The starting design was a 63-residue helical minibinder that laid its first and third helices against a two-component system response regulator from Deinococcus.

Target, possibly one domain of the protein: MSTRSLPVLLAEDNEGYSYLTRRLLERINPAFDVQVARDGQEALSAVREHPPRLMLLDLVMPSLSGLELLRHLKSDPSTSAMPIIVLTGHDDDHNVRGAYQQYANAVLIKPDTPERLQAALSALNAFWFHHVLFAPDRPPSSELS

Starting binder: MDEDFKESASEALGVVAGDKLSKEEIKELVSDVQKKMQEKGMDLDSLETRSLAMQILTQKVYQ

This is the structural model for those sequences.
Amino acid sequence: MSTRSLPVLLAEDNEGYSYLTRRLLERINPAFDVQVARDGQEALSAVREHPPRLMLLDLVMPSLSGLELLRHLKSDPSTSAMPIIVLTGHDDDHNVRGAYQQYANAVLIKPDTPERLQAALSALNAFWFHHVLFAPDRPPSSELS
Amino acid sequence: MDEDFKESASEALGVVAGDKLSKEEIKELVSDVQKKMQEKGMDLDSLETRSLAMQILTQKVYQ
């Protein structure tokens, strides 16, 4: 689809989970163009090279200091307005508290249920991108054949 | 009537907050934030405003 116009960055190192989450995002909003980053350096590079309109950040990744990445992105004016959904594990009050303290826009418990994840992502998409999804927009004037 | 912001923000915060806030507390928080943003002349339909709104609302859930 050459009309995808909403870059989304998914920072997740588990290939199975990243595949399922990517598919869920694309079903919720067909305009989402999902890129996967497997660690913090890939995520920072992706943000610079292809600035996302939405980021999902999985704190459960063992090789990523996700709270420090979140703090960096929220302290930088060029990225602080970007909505960041933090995914964290069950019974991880420290990471939940840390994510809110570092200005995450939402914190979702990753292993909860797929149904709750879908409901939360759908509601956040509707709030942040509702007008884009339901607007009968024509493709940009860059209609390439 | 611009009820879309209030309704969709309330729904989004409800799913994010889980059992931490009642439905009445959610509606009150969203109304307060919406009113303050309107008083500052912010565009309630822009992504920048709506991203900031959830950030503020999420902070209040923690407290």

All structures and outcomes here came from computational prediction, with nothing measured at the bench.

On helix 1, binder Phe5, Ser8 and Ala9 gathered around target Phe127, while Ala12, Val15 and Val16 covered target Ala120, Ala123 and Leu124. Helix 3 ran from Leu47, against target Pro83, Trp128 and Phe129, to Tyr62, against target Tyr100. This design was the first baseline, meaning the best so far. Below, residues numbered up to 63 are the binder's unless marked otherwise, and higher numbers are the target's.

The first variant put glutamine in place of Glu11, alanine in place of Val16, tyrosine in place of Glu48 and phenylalanine in place of Tyr62. Val16 had touched Leu124 and Tyr62 had touched Tyr100, while both glutamates were peripheral. So here's the deal: predicted binding was far worse. Phe62 added Val96 and Val107, but Ala16 fell short of Leu124, and that lost hydrophobic cover may have mattered more.

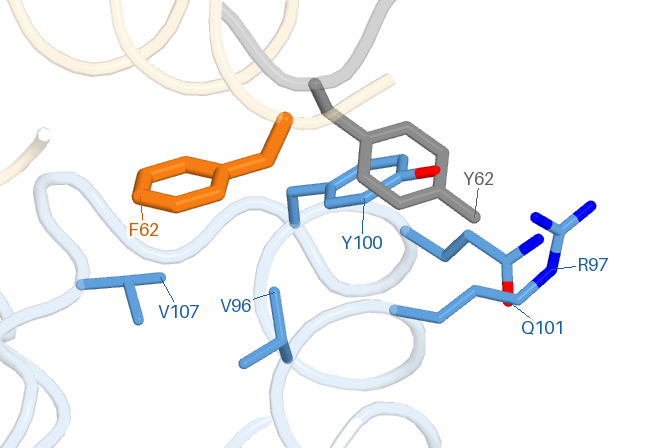
Phenylalanine in place of Tyr62 near target Val96, Tyr100 and Val107, with the old side chain gray, the new one orange and the target's residues blue. These views use one predicted model apiece and draw its polar contacts as dashes; the discussion ignores those that don't recur across predictions.

Next came glutamate in place of Asp4, threonine in place of Ser8 and valine in place of Ala12. Asp4 had grazed His130, Ser8 had met Phe127, and Ala12 had met Ala123 and Leu124. Adding these swaps was expected to weaken binding. Thr8 gained Ala126 and Val12 gained Phe127, but helix 3 lost some packing on Pro83 and Phe129, possibly offsetting those gains.

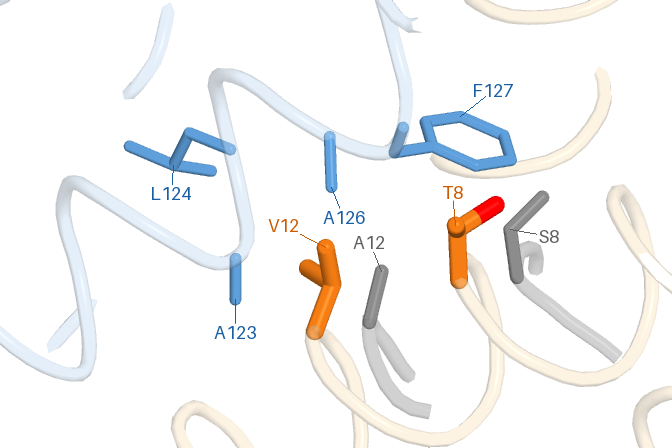
Valine in place of Ala12 and threonine in place of Ser8, with target Ala123, Leu124, Ala126 and Phe127.

Valine in place of Leu13, which had no steady target contact, came with leucine in place of Val15, on Ala120, and phenylalanine in place of Leu47, on Pro83, Trp128 and Phe129. The predicted effect on affinity was strongly detrimental. Leu15 added Ala123 and Phe47 added target Arg53, while Ala12 left Ala123 and Leu124. These mixed changes didn't explain so large a drop.

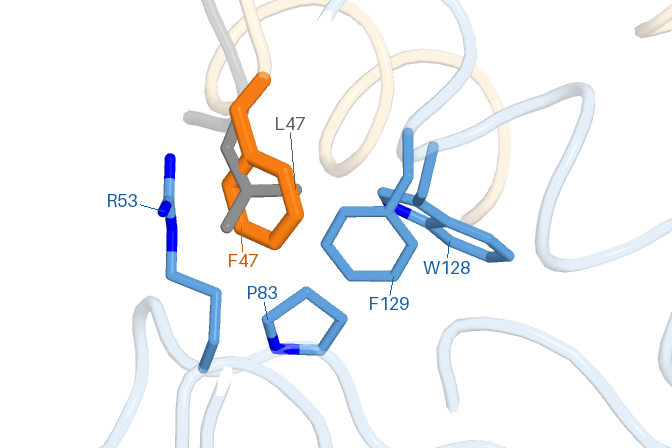
Phenylalanine in place of Leu47, with target Arg53, Pro83, Trp128 and Phe129.

The same swaps at 13 and 15 were then paired with methionine in place of Gln55, which had leaned on Tyr103 and hydrogen-bonded to its backbone. From what the model said, this likely diminished binding a great deal. Met55 kept the packing without that bond, and Ala12 again left Ala123 and Leu124, but no single cause stood out.

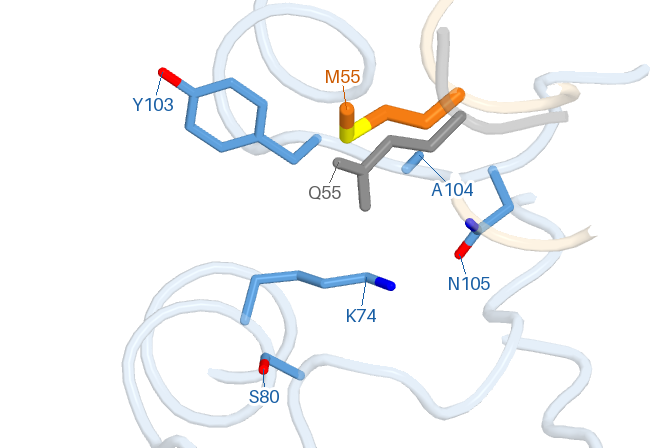
Methionine in place of Gln55, with target Tyr103, Ala104 and Asn105.

Another variant had asparagine in place of Phe5, leucine in place of Ala12, lysine in place of Glu48 and proline in place of Ser51. Phe5 had covered Phe127, Ala12 had met Ala123 and Leu124, and Ser51 had hydrogen-bonded to Ala81 and Asn105. Versus the baseline, modelled binding was far weaker. No reliable pose emerged, though proline lacks a backbone NH and could have disturbed helix 3.

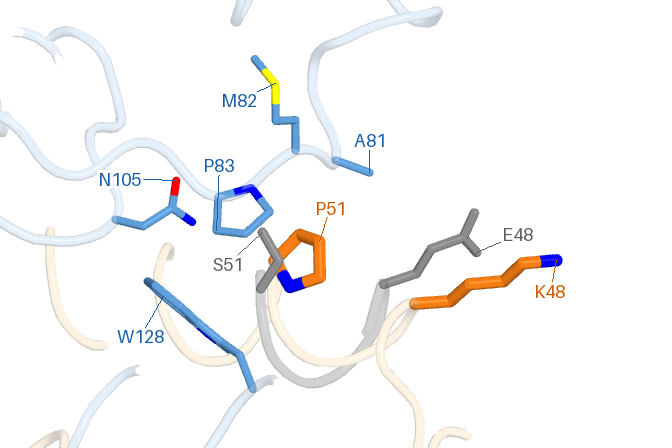
Proline in place of Ser51 and lysine in place of Glu48, overlaid on the baseline pose near target Ala81 and Asn105.

Alanine in place of Val16, on Leu124, returned with glutamate in place of Asp45, near His131, and arginine in place of Ala53, on Phe127. Edited this way, the binder was predicted to bind much less strongly. Its placement was uncertain, but a long, charged arginine plausibly fitted poorly against Phe127.

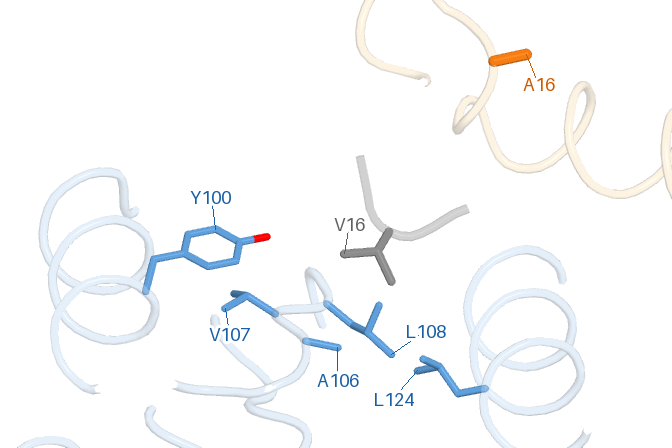
Alanine in place of Val16, overlaid on the baseline pose near target Val107, Leu108 and Leu124.

Then came glycine in place of Asp45, proline in place of Leu47, phenylalanine in place of Met54 and serine in place of Thr58. Leu47 had covered the Pro83 patch, Met54 had touched Leu124, Phe127 and Trp128, and Thr58 had met Tyr100 and Asn105. The upshot was much worse predicted binding. Ser58 kept its bond to Asn105, but Pro47 had no lasting contact and Phe54 traded Leu124 for Ala106, suggesting poorer hydrophobic anchoring.

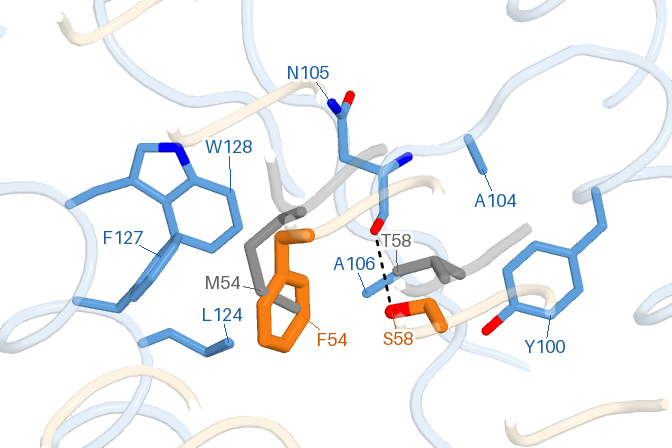
Phenylalanine in place of Met54 and serine in place of Thr58, with target Tyr100, Ala106, Phe127 and Trp128.

Tyrosine in place of Ala9, glutamate in place of Met54 and phenylalanine in place of Thr58 changed two partners of Phe127 and one of Tyr100. Together they were expected to make binding far weaker. The model found no convincing pose. Burying a charge among aromatics and crowding small sites with rings were both plausible costs.

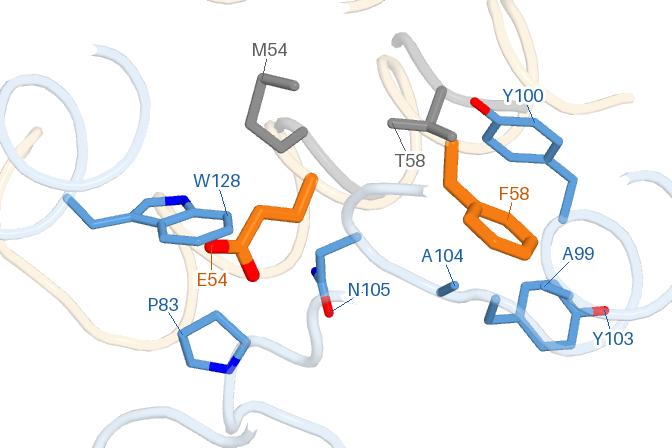
Phenylalanine in place of Thr58 and glutamate in place of Met54, overlaid on the baseline pose near target Tyr100 and Trp128.

The next variant used alanine in place of Glu48, leucine in place of Thr58, asparagine in place of Gln59 and glutamine in place of Tyr62. The latter three had all rested on Tyr100. The computed effect on affinity was severely detrimental. No dependable contacts could be read, but leucine could not supply Thr58's side-chain hydrogen bond, and glutamine probably covered Tyr100 less well than a ring.

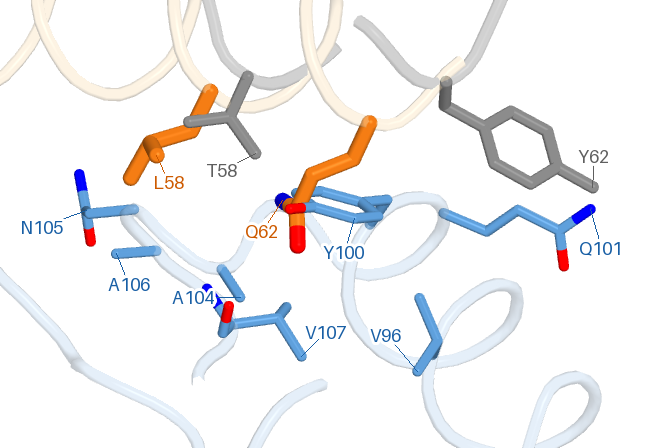
Glutamine in place of Tyr62 and leucine in place of Thr58, overlaid on the baseline pose near target Tyr100 and Asn105.

Glutamine in place of Glu11 was combined with proline in place of Leu47, alanine in place of Ser51 and phenylalanine in place of Met54. Those helix 3 residues had engaged Pro83, Asn105 and Trp128, among others. By the model's account, binding likely fell sharply. The pose was unresolved, though losing both leucine's bulk and serine's hydroxyl could have loosened that helix.

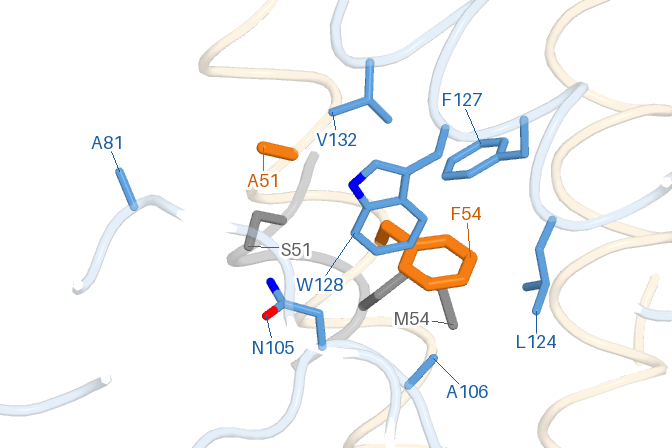
Phenylalanine in place of Met54 and alanine in place of Ser51, with target Asn105, Phe127 and Trp128.

Isoleucine in place of Ala12, valine in place of Leu47 and valine in place of Gln55 altered residues facing Leu124, Pro83 and Tyr103, respectively. Against the baseline, this variant was predicted to bind far more weakly. Ile12 added Phe127 and Trp128, but Val47 only brushed its patch and Val55 left Tyr103 for Asn105. Valine may have been too short at both sites.

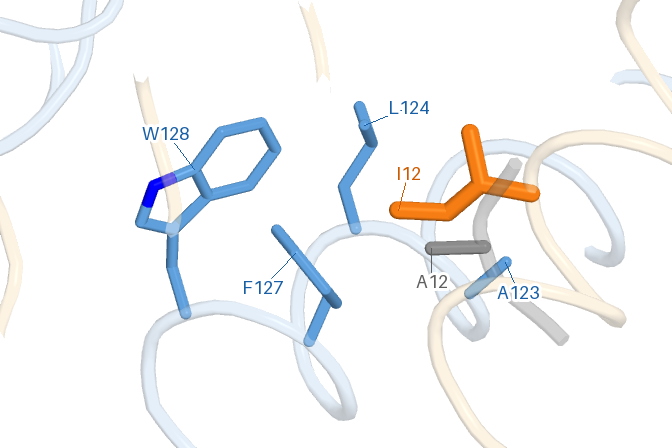
Isoleucine in place of Ala12, with target Ala123, Leu124, Phe127 and Trp128.

Phenylalanine in place of Leu47, on the Pro83 patch, reappeared with aspartate in place of Glu48, near Ala81, and asparagine in place of Gln55, on Tyr103. So edited, the binder was expected to hold less strongly. Phe47 reached target Arg53, while the shorter Asn55 bonded to the Ala104 backbone and gave up Tyr103, a possible source of the loss.

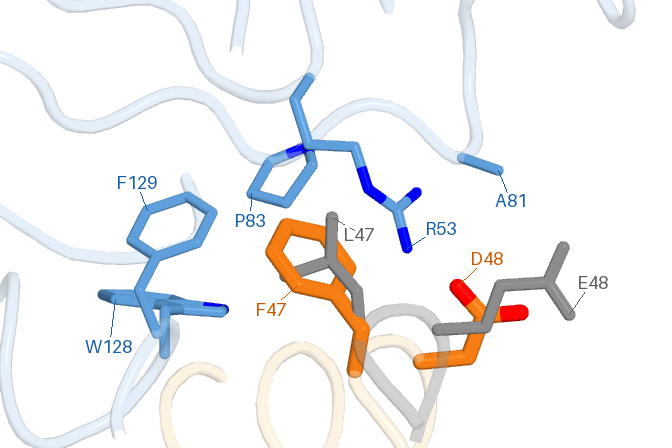
Phenylalanine in place of Leu47 and aspartate in place of Glu48, with target Arg53, Ala81, Pro83 and Trp128.

The same swap at 47 was next joined by glutamate in place of Asp4, which had skimmed His130, and tyrosine in place of Lys6, which had no stable partner. Here's how it went: predicted binding was better, and all three swaps entered the baseline. Glu4 settled against His130, Phe47 again added target Arg53, and Tyr6 stayed off the interface. Ala12 shifted from Ala123 and Leu124 to Phe127, and Gln55 gained a backbone-to-backbone bond with Asn105. The ring probably suited its largely aromatic patch, but its earlier showings suggested that the accompanying swaps mattered.

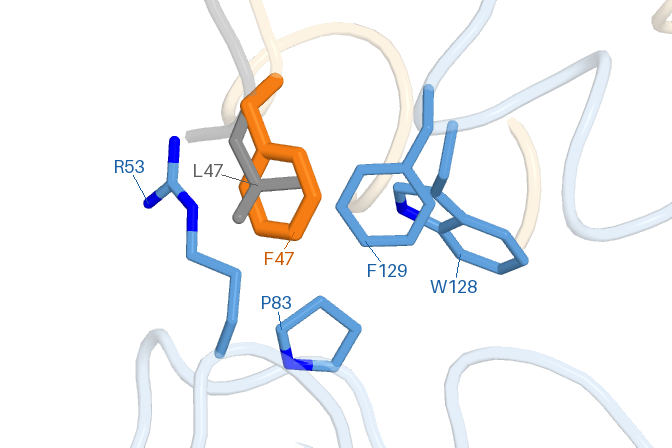
Phenylalanine in place of Leu47, beside target Arg53, Pro83, Trp128 and Phe129.

Onto that baseline went threonine in place of Ser8, valine in place of Ala12, isoleucine in place of Val16 and methionine in place of Gln55. Ser8 and Ala12 had touched Phe127, Val16 had grazed Ala106 and Val107, and Gln55 had engaged Tyr103 and Asn105. Adding these was expected to tighten binding, and all four were kept. Thr8 added Ala126, Val12 recovered Ala123 and Leu124, Met55 retained the packing, and Tyr62 gained packing and a hydrogen bond at Val107. Slightly larger side chains may have filled space in this baseline, although three of these swaps had appeared in losing variants of the original.

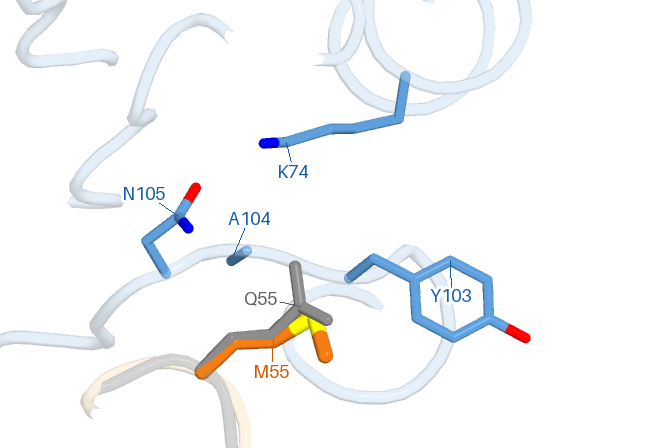
Methionine in place of Gln55, beside target Lys74, Tyr103 and Asn105.

Aspartate in place of Glu11, glycine in place of Val15 and histidine in place of Arg50 followed. The old residues had touched Ala123, Ala120 and Phe127, respectively, with Arg50 also bonding to the Phe127 backbone. The modelled effect on affinity was heavily detrimental. No trustworthy pose remained, but glycine may have destabilized helix 1, and histidine lacked arginine's reach.

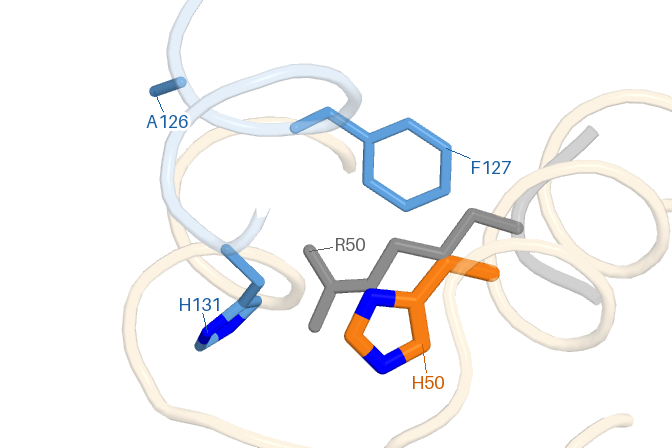
Histidine in place of Arg50, overlaid on the baseline pose near target Ala126, Phe127 and His131.

Another variant carried methionine in place of Glu11, histidine in place of Asp45, tryptophan in place of Ser51 and isoleucine in place of Gln59. Glu11 had touched Ala123, Asp45 had been free, and Ser51 and Gln59 had hydrogen-bonded to Trp128 and Tyr100. The model indicated greatly diminished binding. It could not place the binder securely, perhaps because tryptophan overfilled serine's site and isoleucine removed a hydrogen bond.

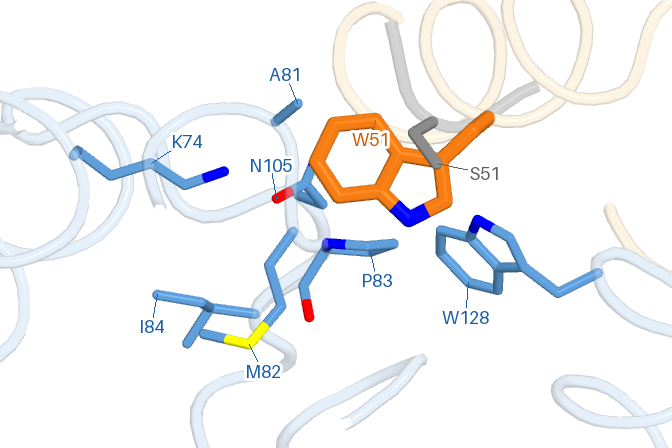
Tryptophan in place of Ser51, overlaid on the baseline pose near target Pro83, Asn105 and Trp128.

Next were valine in place of Ala9, arginine in place of Glu11, leucine in place of Phe47 and asparagine in place of Leu52. These positions had met Phe127, Ala123, the Pro83 patch and, marginally, Asn105. Compared with the baseline, predicted binding was far weaker. Without a settled pose the cause stayed unclear, especially as Leu47 had packed normally in the starting design.

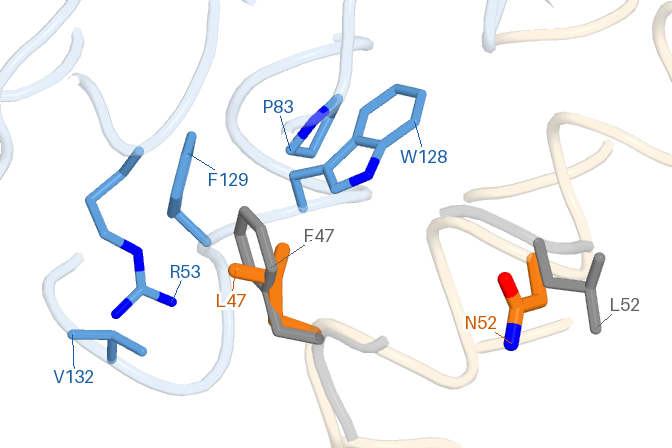
Leucine in place of Phe47 and asparagine in place of Leu52, with target Arg53, Pro83 and Trp128.

Isoleucine in place of Val12 came with phenylalanine in place of Ile16, tyrosine in place of Met54 and valine in place of Met55. Val12 and Met54 had shared Phe127, Ile16 had skimmed Ala106 and Val107, and Met55 had covered Tyr103 and Asn105. With these swaps, the binder was computed to bind much less strongly. The pose was doubtful, but two new rings might have overcrowded the interface.

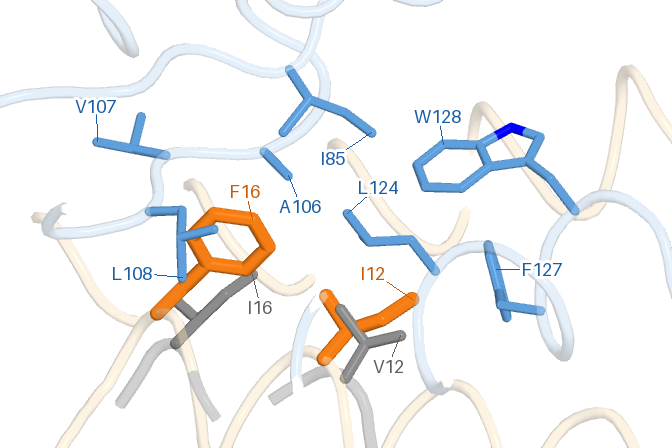
Phenylalanine in place of Ile16 and isoleucine in place of Val12, overlaid on the baseline pose near target Ala106, Leu124 and Phe127.

Valine in place of Leu13 and leucine in place of Val15 returned, now with valine in place of Ile26 and methionine in place of Gln34 on helix 2. Only Val15 had steadily touched the target, at Ala120. The verdict was better predicted binding, so all four stayed. Leu15 still met Ala120, the others remained off the interface, and Tyr62 lost its bond to Val107. The contacts didn't explain the gain, which might have come from packing within the binder.

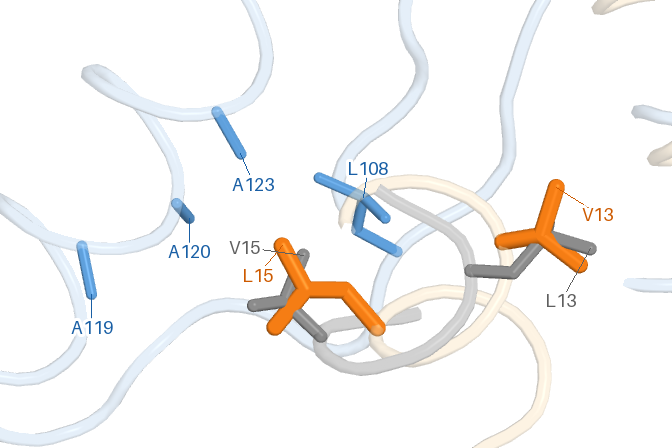
Leucine in place of Val15 and valine in place of Leu13, with target Leu108, Ala120 and Ala123.

That variant was the best overall, with a confidently modelled interface and far better predicted binding than the start.

Final binder: MDEEFYETASEVVGLIAGDKLSKEEVKELVSDVMKKMQEKGMDLDSFETRSLAMMILTQKVYQ

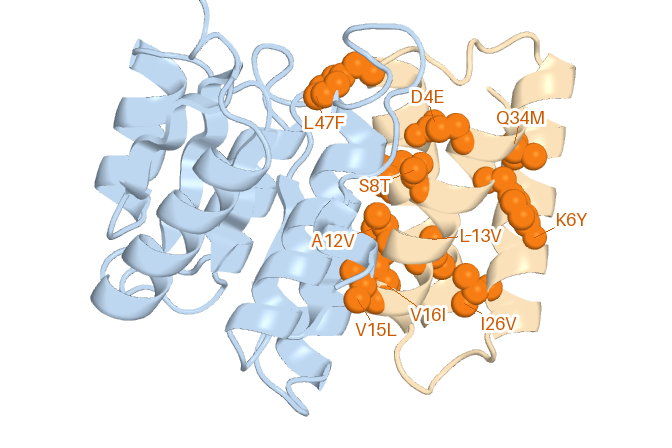
The final complex, with the target pale blue, the binder pale orange and side chains that differ from the start as orange spheres.

For this target, the predictions favored close, mostly hydrophobic packing from helix 1: Phe5, Thr8 and a small Ala9 around Phe127, then medium aliphatic side chains at 12, 15 and 16 over Ala123, Leu124, Ala120, Ala106 and Leu108. On helix 3 they favored a large hydrophobe at 47, flexible methionines at 54 and 55, and an aromatic at 62 beside Tyr100, with Arg50, Ser51, Thr58 and Gln59 supplying hydrogen bonds, largely to the target's backbone.

They disfavored combinations that put proline or glycine in the contact helices, shortened 16 or 47, or brought bulk or charge to 9, 51, 53, 54 or 58. No swap was tested alone, and several appeared in both losing and winning variants, so these preferences are best applied with the rest of the binder in mind.